The target is a bacterial D,D-heptose 1,7-bisphosphate phosphatase.

Target sequence: MANKAIFFDRDGTLNEDVDYLYEPEKFIWVEGAVAAIRWANAHGYIVVVVTNQSGIARGYYDEAAVLRLHDWMNAQLTKHGAHIDAFYYCPHHPEAEIPAYRKPCDCRKPAPGMILRAIREHDIDPAASYLFGDGARDIEAAESAGVRGVRYTGGSLLDCVQAAVESPRYNEWI

Starting minibinder sequence: QSGTYFILIFKADLDEDGVGRYPYKPVPEDQLSEEEKKEYEKQYEEAVKKLEEKSKKKKKKKQ

Co-folded model of the target and the binder:
């Protein structure tokens, strides 16, 4: 039986966007983000982060810094009875300062590559899954992968998640 | 005391398409010996070092 997932964008959705964030001391959870993750854990969703991290391509921080921040995020979440099951990041940019990261790829949102890889690696049913993100590129990436994209525009992320997931779907009435 | 310990399941190769990923496996802490916890901490440190070495190699190719 395939898994259901909730995908989250990171910057601007789970955490306040402070441009090229890699330092835990600058990390601020968005209102209701921890509660949204805990809610997803409790309702049988695997929780996956998909994030563009072009600061790596620009040389502002490295992939190890991203691993350290994401591990720190889970350490904080554990204190609240929550966890993220997997993180996916794209280190590329077409105008990268570091040439090894200056390559075309299908993983940088709005391309769906991170979502498609998570679907395959975690046996996810995209039709039972959602993505929450604050940008148009997040929605486009989700829909290209067959996942329902929901735009987060502010307020409590928990409220946004609950409203989208608990709304009646058309085929639930048939 | 947390009650749940998260094991990083490091994908050593961020593979040729370059997508970075690290899935976590939640394990109840009381199911892990101190030796197992130390082994998982070592694996995390090795993952960090591997990524730091990868970054150094990619900066050398900048030329």
């Amino acid at each position: 039986m395939a898994n259901k997932a909730i995908f989250f964008d990171r910057d601007g959705t789970l955490n306040e966007d402070v441009d090229y964030l890699y330092e835990p001391e600058k990390f601020i959870w968005v209102e209701g983000a921890v509660a949204a993750i805990r809610w997803a854990n409790a309702h049988g969703y695997i929780v996956v982060v998909v994030t563009n991290q072009s600061g790596i391509a620009r040389g502002y921080y490295d992939e190890a810094a991203v691993l350290r921040l994401h591990d720190w995020m889970n350490a904080q979440l554990t204190k609240h009875g929550a966890h993220i099951d997997a993180f996916y990041y794209c280190p590329h940019h077409p105008e990268a300062e570091i040439p090894a990261y200056r390559k075309p790829c299908d993983c940088r949102k709005p391309a769906p590559g991170m979502i498609l890889r998570a679907i395959r690696e975690h046996d996810i049913d995209p039709a039972a899954s959602y993505l929450f993100g604050d940008g148009a590129r997040d929605i486009e990436a989700a829909e290209s992968a067959g996942v329902r994209g929901v735009r987060y525009t502010g307020g409590s992320l928990l409220d946004c998640v609950q409203a989208a997931v608990e709304s009646p779907r058309y085929n639930e009435w048939i | 005391q947390s009650g749940t310990y998260f094991i990083l399941i490091f994908k050593a190769d961020l593979d040729e398409d370059g997508v970075g990923r690290y899935p976590y496996k939640p394990v109840p802490e009381d199911q892990l010996s101190e030796e197992e916890k130390k082994e998982y901490e070592k694996q995390y440190e090795e993952a960090v070092k591997k990524l730091e070495e990868k970054s150094k190699k990619k900066k050398k190719k900048k030329q």

All structures and binding effects described here were computed, and none was measured.

## Step 1: Ser2 and Val48

The binder's serine 2 was changed to alanine, and valine 48 to alanine. Ser2 had no lasting target contact, while Val48, in the helix, grazed the target's Ala64, Leu67 and Arg68. The variant ranked lower and was dropped. It could not be placed reliably on the target. Shortening Val48 may have left a gap, although such light contacts explain little.

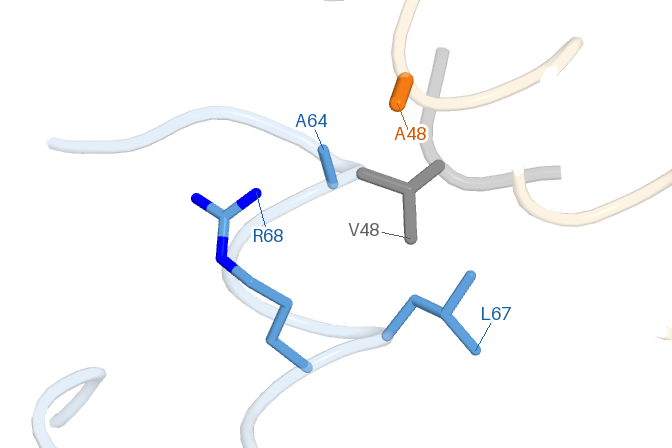
Valine 48 to alanine, overlaid on the earlier pose near Ala64, Leu67 and Arg68, with the old side chain gray, the new one orange and target residues blue. These views use one predicted model apiece and draw its polar contacts as dashes; the text follows the consensus of the predictions, so the two can differ.

## Step 2: Tyr44 and Glu52

Tyrosine 44 became valine, and glutamate 52 became asparagine. Tyr44 had rested against the target's Leu67 and Asp71; Glu52 had touched Ala64 and formed a salt bridge with Arg68. The pair was predicted to be harmful, and the starting design stayed. No dependable binding arrangement emerged. Valine lacks the ring's reach and asparagine the charge, so either loss could have mattered.

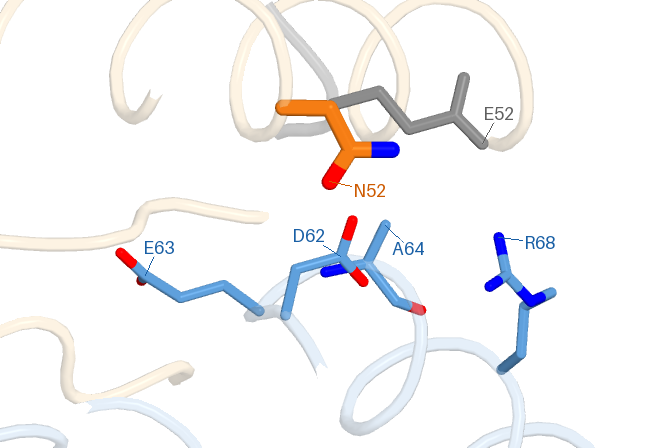
Glutamate 52 to asparagine, overlaid on the earlier pose near the target's Ala64 and Arg68.

## Step 3: Tyr44, Leu51 and Lys58

The edits were tyrosine 44 to glutamate, leucine 51 to lysine and lysine 58 to tyrosine. Tyr44 had covered the target's Leu67 and Asp71, Leu51 had lain against Glu63, Ala64 and Leu67, and Lys58 against Ala100 and Tyr101. Predicted affinity was lower, and the edits were discarded. The binder's position became uncertain, plausibly because charged groups replaced the nonpolar cover over Leu67.

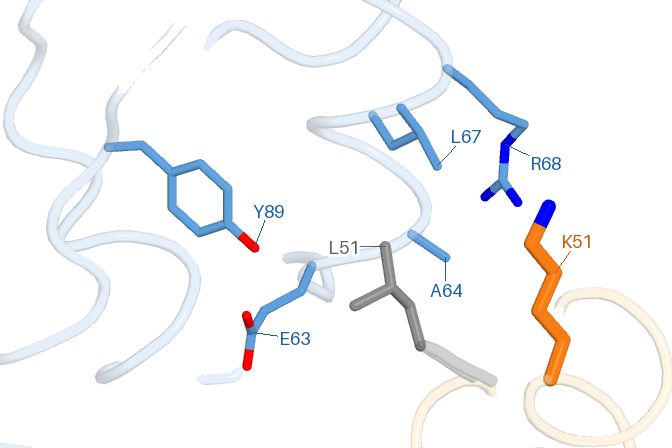
Leucine 51 to lysine, overlaid on the earlier pose near the target's Glu63, Ala64 and Leu67.

## Step 4: Pro26 and Leu51

Proline 26 was changed to asparagine, and leucine 51 to phenylalanine. Pro26, in the binder's second strand, had brushed the target's His83, and Leu51 had sat against Glu63, Ala64 and Leu67. By the model, this variant was less likely to bind, and it was set aside. Its placement was unreliable. Phenylalanine is nonpolar like leucine but may have been too bulky here.

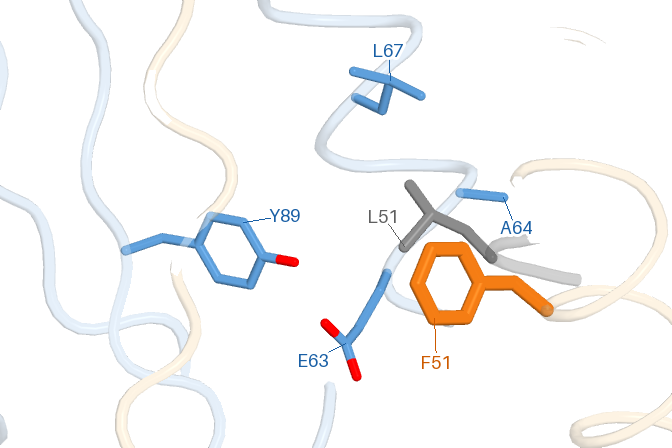
Leucine 51 to phenylalanine beside the target's Glu63, Ala64 and Leu67.

## Step 5: Ser2 and Val48

Serine 2 and valine 48 each became tyrosine. The serine had no regular partner, and the valine lightly met the target's Ala64, Leu67 and Arg68. The design ranked worse and was not kept. Again no clear complex formed in the model. Since alanines had also fared poorly, position 48 may prefer a medium-sized residue, though position 2 changed both times.

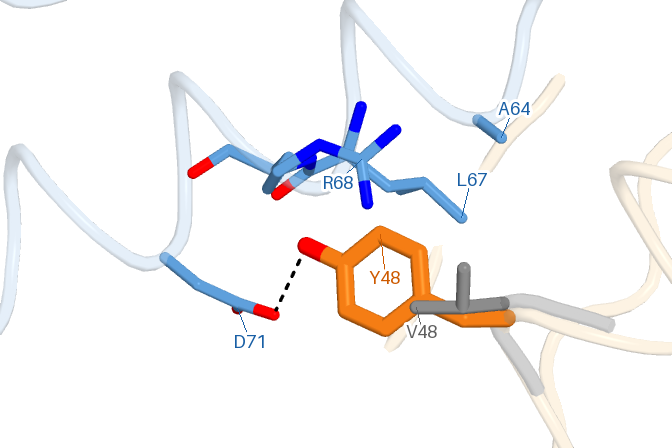
Valine 48 to tyrosine beside the target's Ala64, Leu67, Arg68 and Asp71.

## Step 6: Arg21 and Pro26

Arginine 21 was changed to valine, and proline 26 to lysine. Arg21 had leaned on the target's Tyr88 and formed a salt bridge with Glu121, close to the like-charged Arg117; Pro26 had skimmed His83. The variant ranked higher and became the best design so far.

Val21 touched Tyr88 and Arg117, and Lys26 settled against His83. The binder's Val19 gained a backbone hydrogen bond to Arg117, and its Tyr22 a hydrogen bond to Tyr89. Besides the Glu121 bridge, the binder lost Asp17's bridge to Arg117, Tyr22's contact with His70 and Tyr24's hydrogen bond to Asp71. Removing proline may have relaxed the strand, but neither edit was isolated.

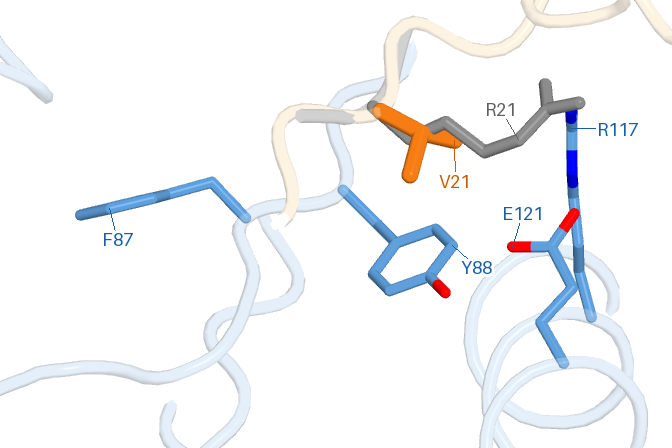
Arginine 21 to valine beside the target's Tyr88, Arg117 and Glu121.

## Step 7: Asp13 and Leu51

Aspartate 13 became tryptophan, and leucine 51 became lysine. Asp13, in the first strand, had only just reached the target's Arg117, whereas Leu51 had covered Glu63, Ala64 and Leu67. Predicted affinity was much lower, so the step 6 design stayed. No trustworthy placement was found. Lysine may have been a poor neighbour for Leu67, and the large tryptophan could have added crowding.

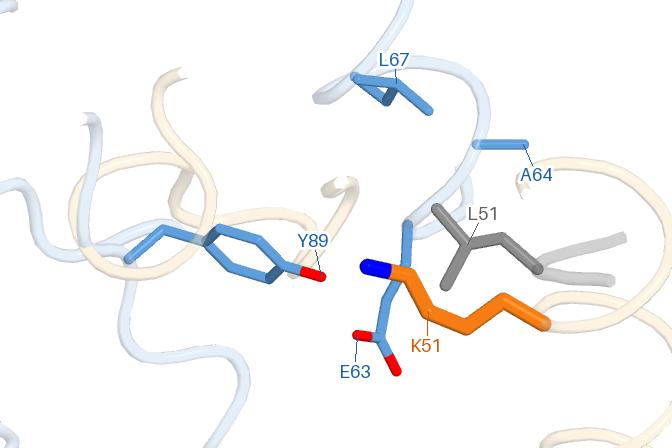
Leucine 51 to lysine, overlaid on the earlier pose near the target's Glu63, Ala64 and Leu67.

## Step 8: Val21 and Lys26

The edits were valine 21 to proline and lysine 26 to tyrosine. Val21 had touched the target's Tyr88 and Arg117, and Lys26 its His83. They were predicted to be harmful and were dropped. The binder shifted, bringing Pro21 against Tyr89 and Tyr26 against Asn74 and Phe87, while its Val19 lost Tyr88, Met114 and the hydrogen bond to Arg117. Proline restricts the backbone and may have distorted the strand.

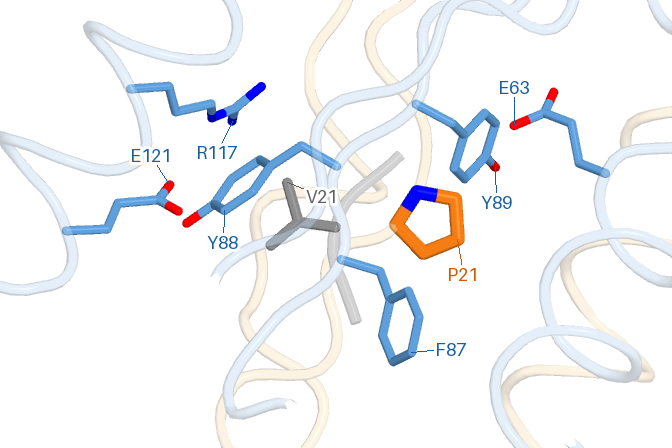
Valine 21 to proline beside the target's Tyr88, Tyr89 and Arg117.

## Step 9: Phe6, Val19 and Tyr24

Phenylalanine 6 was changed to histidine, valine 19 to alanine and tyrosine 24 to methionine. Phe6 had no persistent target contact. Val19 had nestled among the target's Tyr88, Cys107 and Met114, and Tyr24 had lain on Phe87. The variant ranked lower and was discarded.

The backbone hydrogen bonds from position 19 to Arg117 and from 24 to Asp85 survived, and Met24 reached His70, Asn74 and Phe87. Ala19, however, lost Tyr88 and Met114, while His6 stayed clear of the target. Reduced nonpolar contact is a plausible cause.

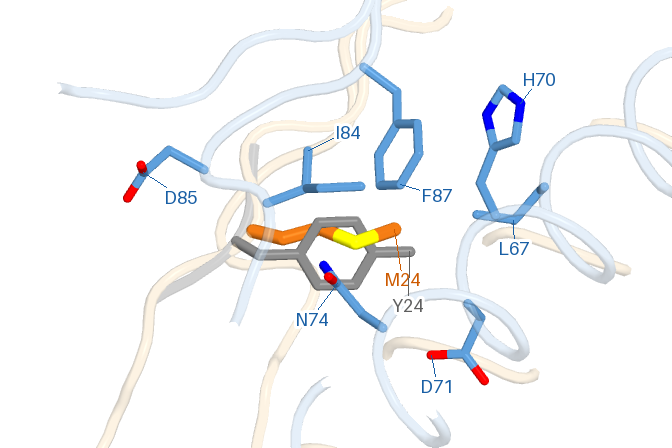
Tyrosine 24 to methionine beside the target's His70, Asn74, Asp85 and Phe87.

## Step 10: Tyr22, Tyr24 and Glu52

Tyrosine 22 became lysine, tyrosine 24 tryptophan and glutamate 52 lysine. Tyr22 had sat among the target's Leu67, Phe87 and Tyr89, Tyr24 on Phe87, and Glu52 beside Arg68. The model made this variant far less likely to bind, and it was abandoned. Its binding arrangement was unresolved. Lys22 probably suited the nonpolar patch poorly, and Lys52 would have turned attraction to Arg68 into repulsion.

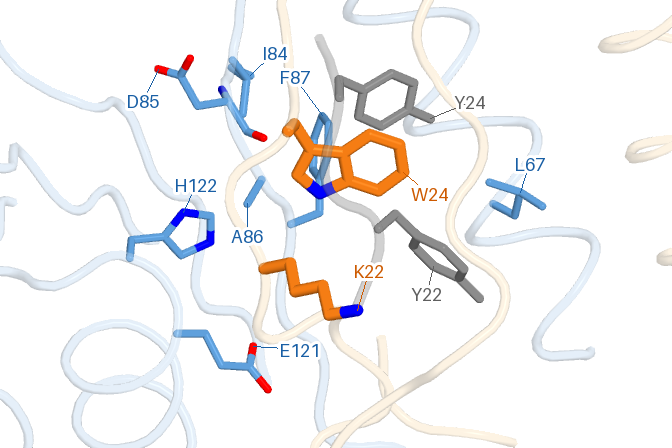
Tyrosine 24 to tryptophan and tyrosine 22 to lysine, overlaid on the earlier pose near the target's Leu67, Asp85 and Phe87.

## Step 11: Leu8 and Lys59

Leucine 8 was changed to tryptophan, and lysine 59 to valine. Leu8 had no consistent target partner, and Lys59 had rested on the target's Ile98. The design ranked worse and was not kept. Trp8 found no partner either, and Val59 only grazed Ile98. The binder's Val19 lost Met114 and its bond to Arg117, and Lys26 left His83, suggesting a wider disturbance.

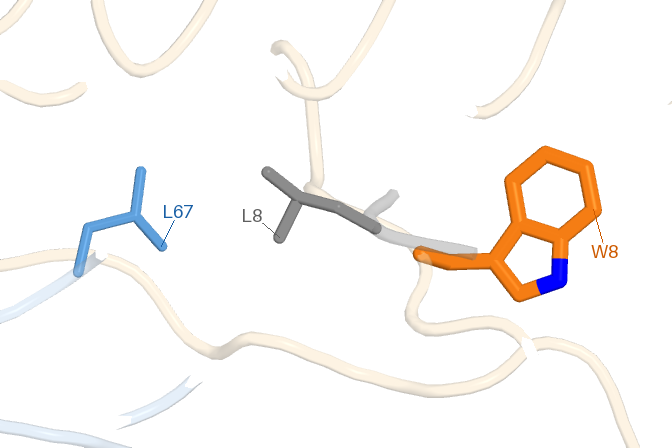
Leucine 8 to tryptophan, shown with the target's Leu67.

## Step 12: Val21, Tyr22 and Glu52

The edits were valine 21 to glutamine, tyrosine 22 to lysine and glutamate 52 to aspartate. Val21 had met the target's Tyr88 and Arg117, Tyr22 its Leu67, Phe87 and Tyr89, and Glu52 its Ala64 and Arg68. Predicted affinity was far lower, and all were dropped. The binder could not be positioned with confidence. Losing the Tyr22 ring was again a likely cause, though the shorter aspartate may also have missed Arg68.

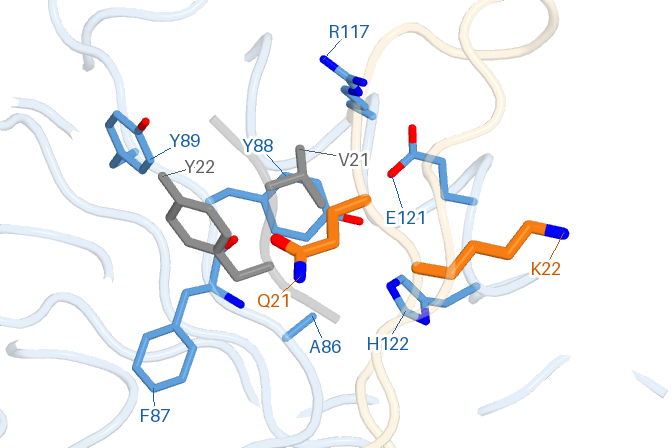
Tyrosine 22 to lysine and valine 21 to glutamine, overlaid on the earlier pose near the target's Phe87, Tyr88 and Tyr89.

## Step 13: Gly20 and Ala47

Glycine 20 became asparagine, and alanine 47 became glutamine. Gly20's backbone had hydrogen-bonded to that of the target's Tyr89, and Ala47 had brushed Leu67. The pair was predicted to be very harmful and was discarded. No credible complex resulted. Both edits enlarged small residues, and the close approach of the strands may have left no room for a side chain at 20.

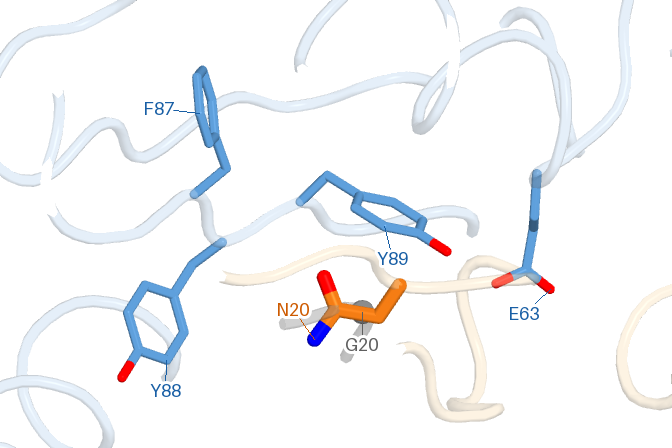
Glycine 20 to asparagine, overlaid on the earlier pose near the target's Tyr88 and Tyr89.

## Step 14: Lys26 and Glu52

Lysine 26 was changed to arginine, and glutamate 52 to asparagine. Lys26 had touched the target's His83, and Glu52 had paired with Arg68. The variant ranked far lower, leaving the step 6 design in place. Its position on the target was doubtful. As position 26 kept its charge, the loss of the acid at 52 seems the likelier cause.

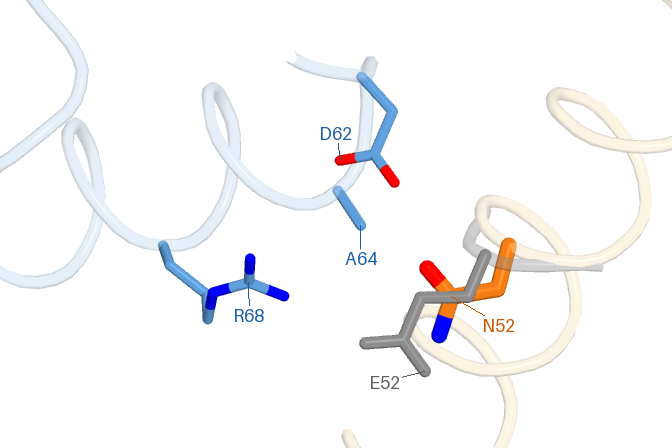
Glutamate 52 to asparagine beside the target's Asp62, Ala64 and Arg68.

## Step 15: Asp13, Pro23 and Lys54

Aspartate 13 became asparagine, proline 23 threonine and lysine 54 arginine. Asp13 had grazed the target's Arg117, Pro23 had skimmed Asp85 and Ala86, and Lys54 had formed a salt bridge with Glu63. Predicted affinity was much higher, and this became the best design so far.

Arg54 kept the bridge, while Asn13 added a light touch on Glu121 and Thr23 on His122. The binder's Leu8 now met Asn74 and His83, and its Phe10 met Leu67, although Tyr22 lost its hydrogen bond to Tyr89. Threonine suits strands better than proline and may have helped the binder's sheet settle, but the credit cannot be divided among the edits.

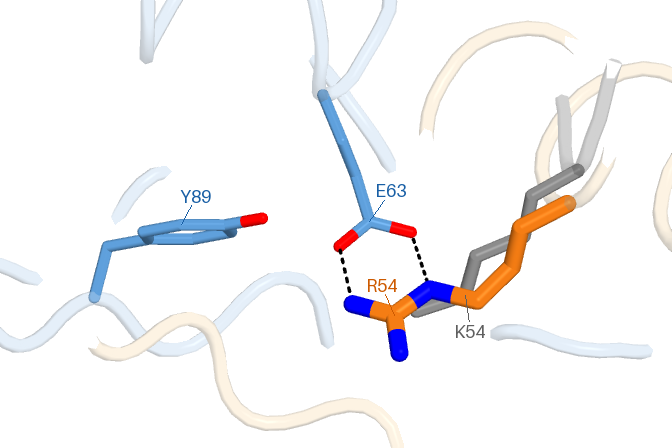
Lysine 54 to arginine beside the target's Glu63 and Tyr89.

## Step 16: Leu51 and Arg54

The edits were leucine 51 to lysine and arginine 54 to proline. Leu51 had covered the target's Glu63, Ala64 and Leu67, and Arg54 had paired with Glu63. The design ranked far worse and was dropped. The model found no convincing placement. Proline removed the bridging charge and probably disrupted the helix, while lysine again put a charge near Leu67.

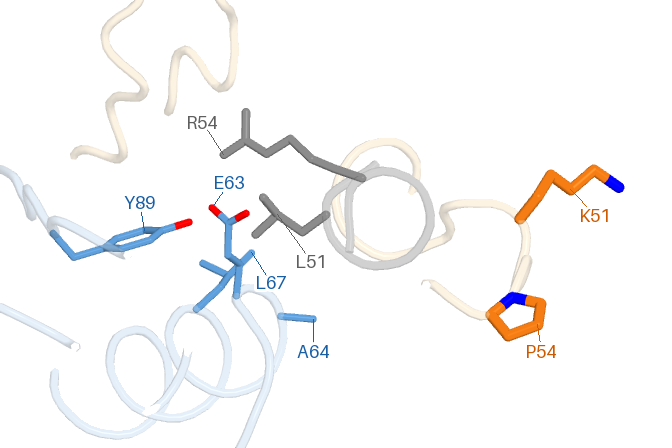
Leucine 51 to lysine and arginine 54 to proline, overlaid on the earlier pose near the target's Glu63 and Leu67.

## Step 17: Tyr44, Leu51 and Lys58

Tyrosine 44 was changed to phenylalanine, leucine 51 to histidine and lysine 58 to methionine. Tyr44 had touched the target's Leu67 and Asp71, and Leu51 its Glu63, Ala64 and Leu67. Lys58 had lain on Ala100 and Tyr101 and by now also bridged to Glu63. This variant was less likely to bind, by the model, and was set aside.

The new residues kept those neighbours, except that Met58 lost the bridge. The binder's Arg54 and Ser55 gained contacts with Glu63, and its Lys61 with Ala100. The missing charge or the more polar His51 may have outweighed these additions.

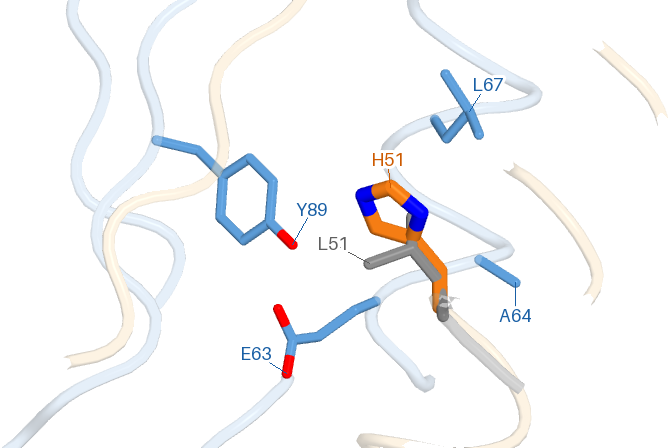
Leucine 51 to histidine beside the target's Glu63, Ala64 and Leu67.

## Step 18: Val21 and Lys57

Valine 21 became arginine, and lysine 57 became arginine. Val21 had rested on the target's Tyr88 and Arg117, while Lys57 had no lasting target contact. The pair was predicted to be helpful and gave the best design so far.

Arg21 regained its salt bridge with Glu121, despite the nearby Arg117, and Arg57 stayed off the target. The binder's Asp17 replaced Asp15 in bridging to Arg117, Gly18 gained a backbone hydrogen bond to His92, and Thr23 settled against His122. Both removing and restoring Arg21 had accompanied gains, so its value may depend on its surroundings, or the companion edits may have been responsible.

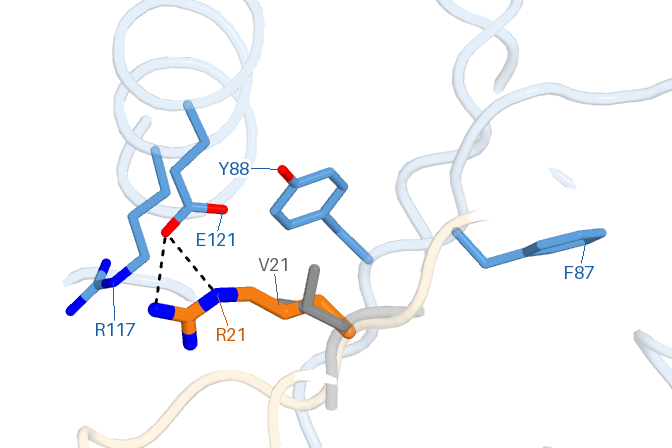
Valine 21 to arginine beside the target's Tyr88, Arg117 and Glu121.

## Step 19: Asp30 and Lys62

Aspartate 30 and lysine 62 were each changed to serine. Asp30, in a loop, had no regular target partner, and Lys62 had touched the target's Pro99. The edits were predicted to be harmless but offered no clear gain, and were not kept. Ser30 stayed away and Ser62 still met Pro99, though the binder's Val19 lost Tyr88. Neither peripheral charge appeared important.

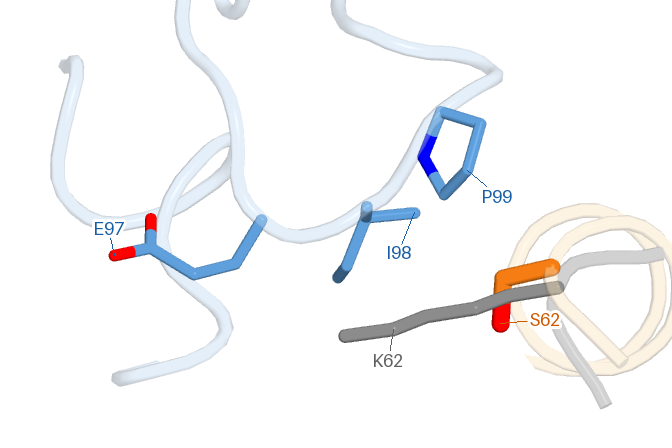
Lysine 62 to serine beside the target's Glu97, Ile98 and Pro99.

## What the predictions favor

The best design overall came from step 18. It ranked far higher than the start, with a confidently predicted interface, and carried Asn13, Thr23, Lys26, Arg54 and Arg57.

Final sequence: QSGTYFILIFKANLDEDGVGRYTYKKVPEDQLSEEEKKEYEKQYEEAVKKLEERSKRKKKKKQ

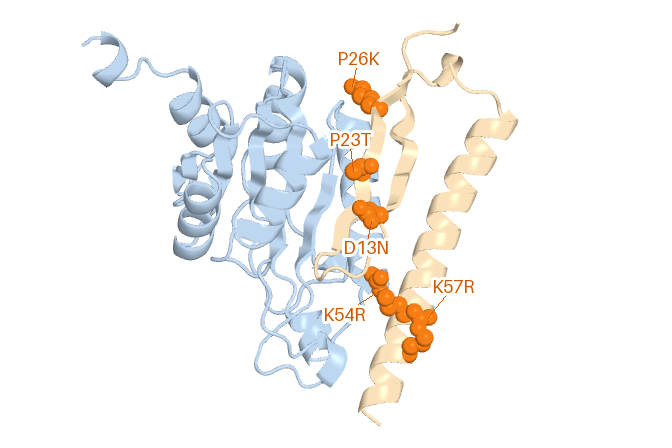
The final complex, with the target pale blue, the binder pale orange and side chains that differ from the start as orange spheres.

Because edits always came in groups, individual preferences remain inferences. The predictions favor a binder strand that pairs with the target's backbone, with Gly20, Tyr22 and Tyr24 bonding to Tyr89, Phe87 and Asp85. Position 20 appears to need glycine, 22 and 24 aromatic rings against Phe87, and 19 a nonpolar side chain reaching Tyr88 and Cys107.

On the binder's helix, they favor Tyr44, a medium-sized Val48 and an aliphatic Leu51 covering the target's Leu67. Complementary charges surround this patch: the binder's Glu52 for Arg68, Arg54 for Glu63 and Asp17 for Arg117, with Arg21 for Glu121 a less certain preference.

The changes to avoid, by the model, are prolines within the pairing strand or the helix, lysine at 22 or 51, rings at 48 or 51, and replacing the glutamate at 52.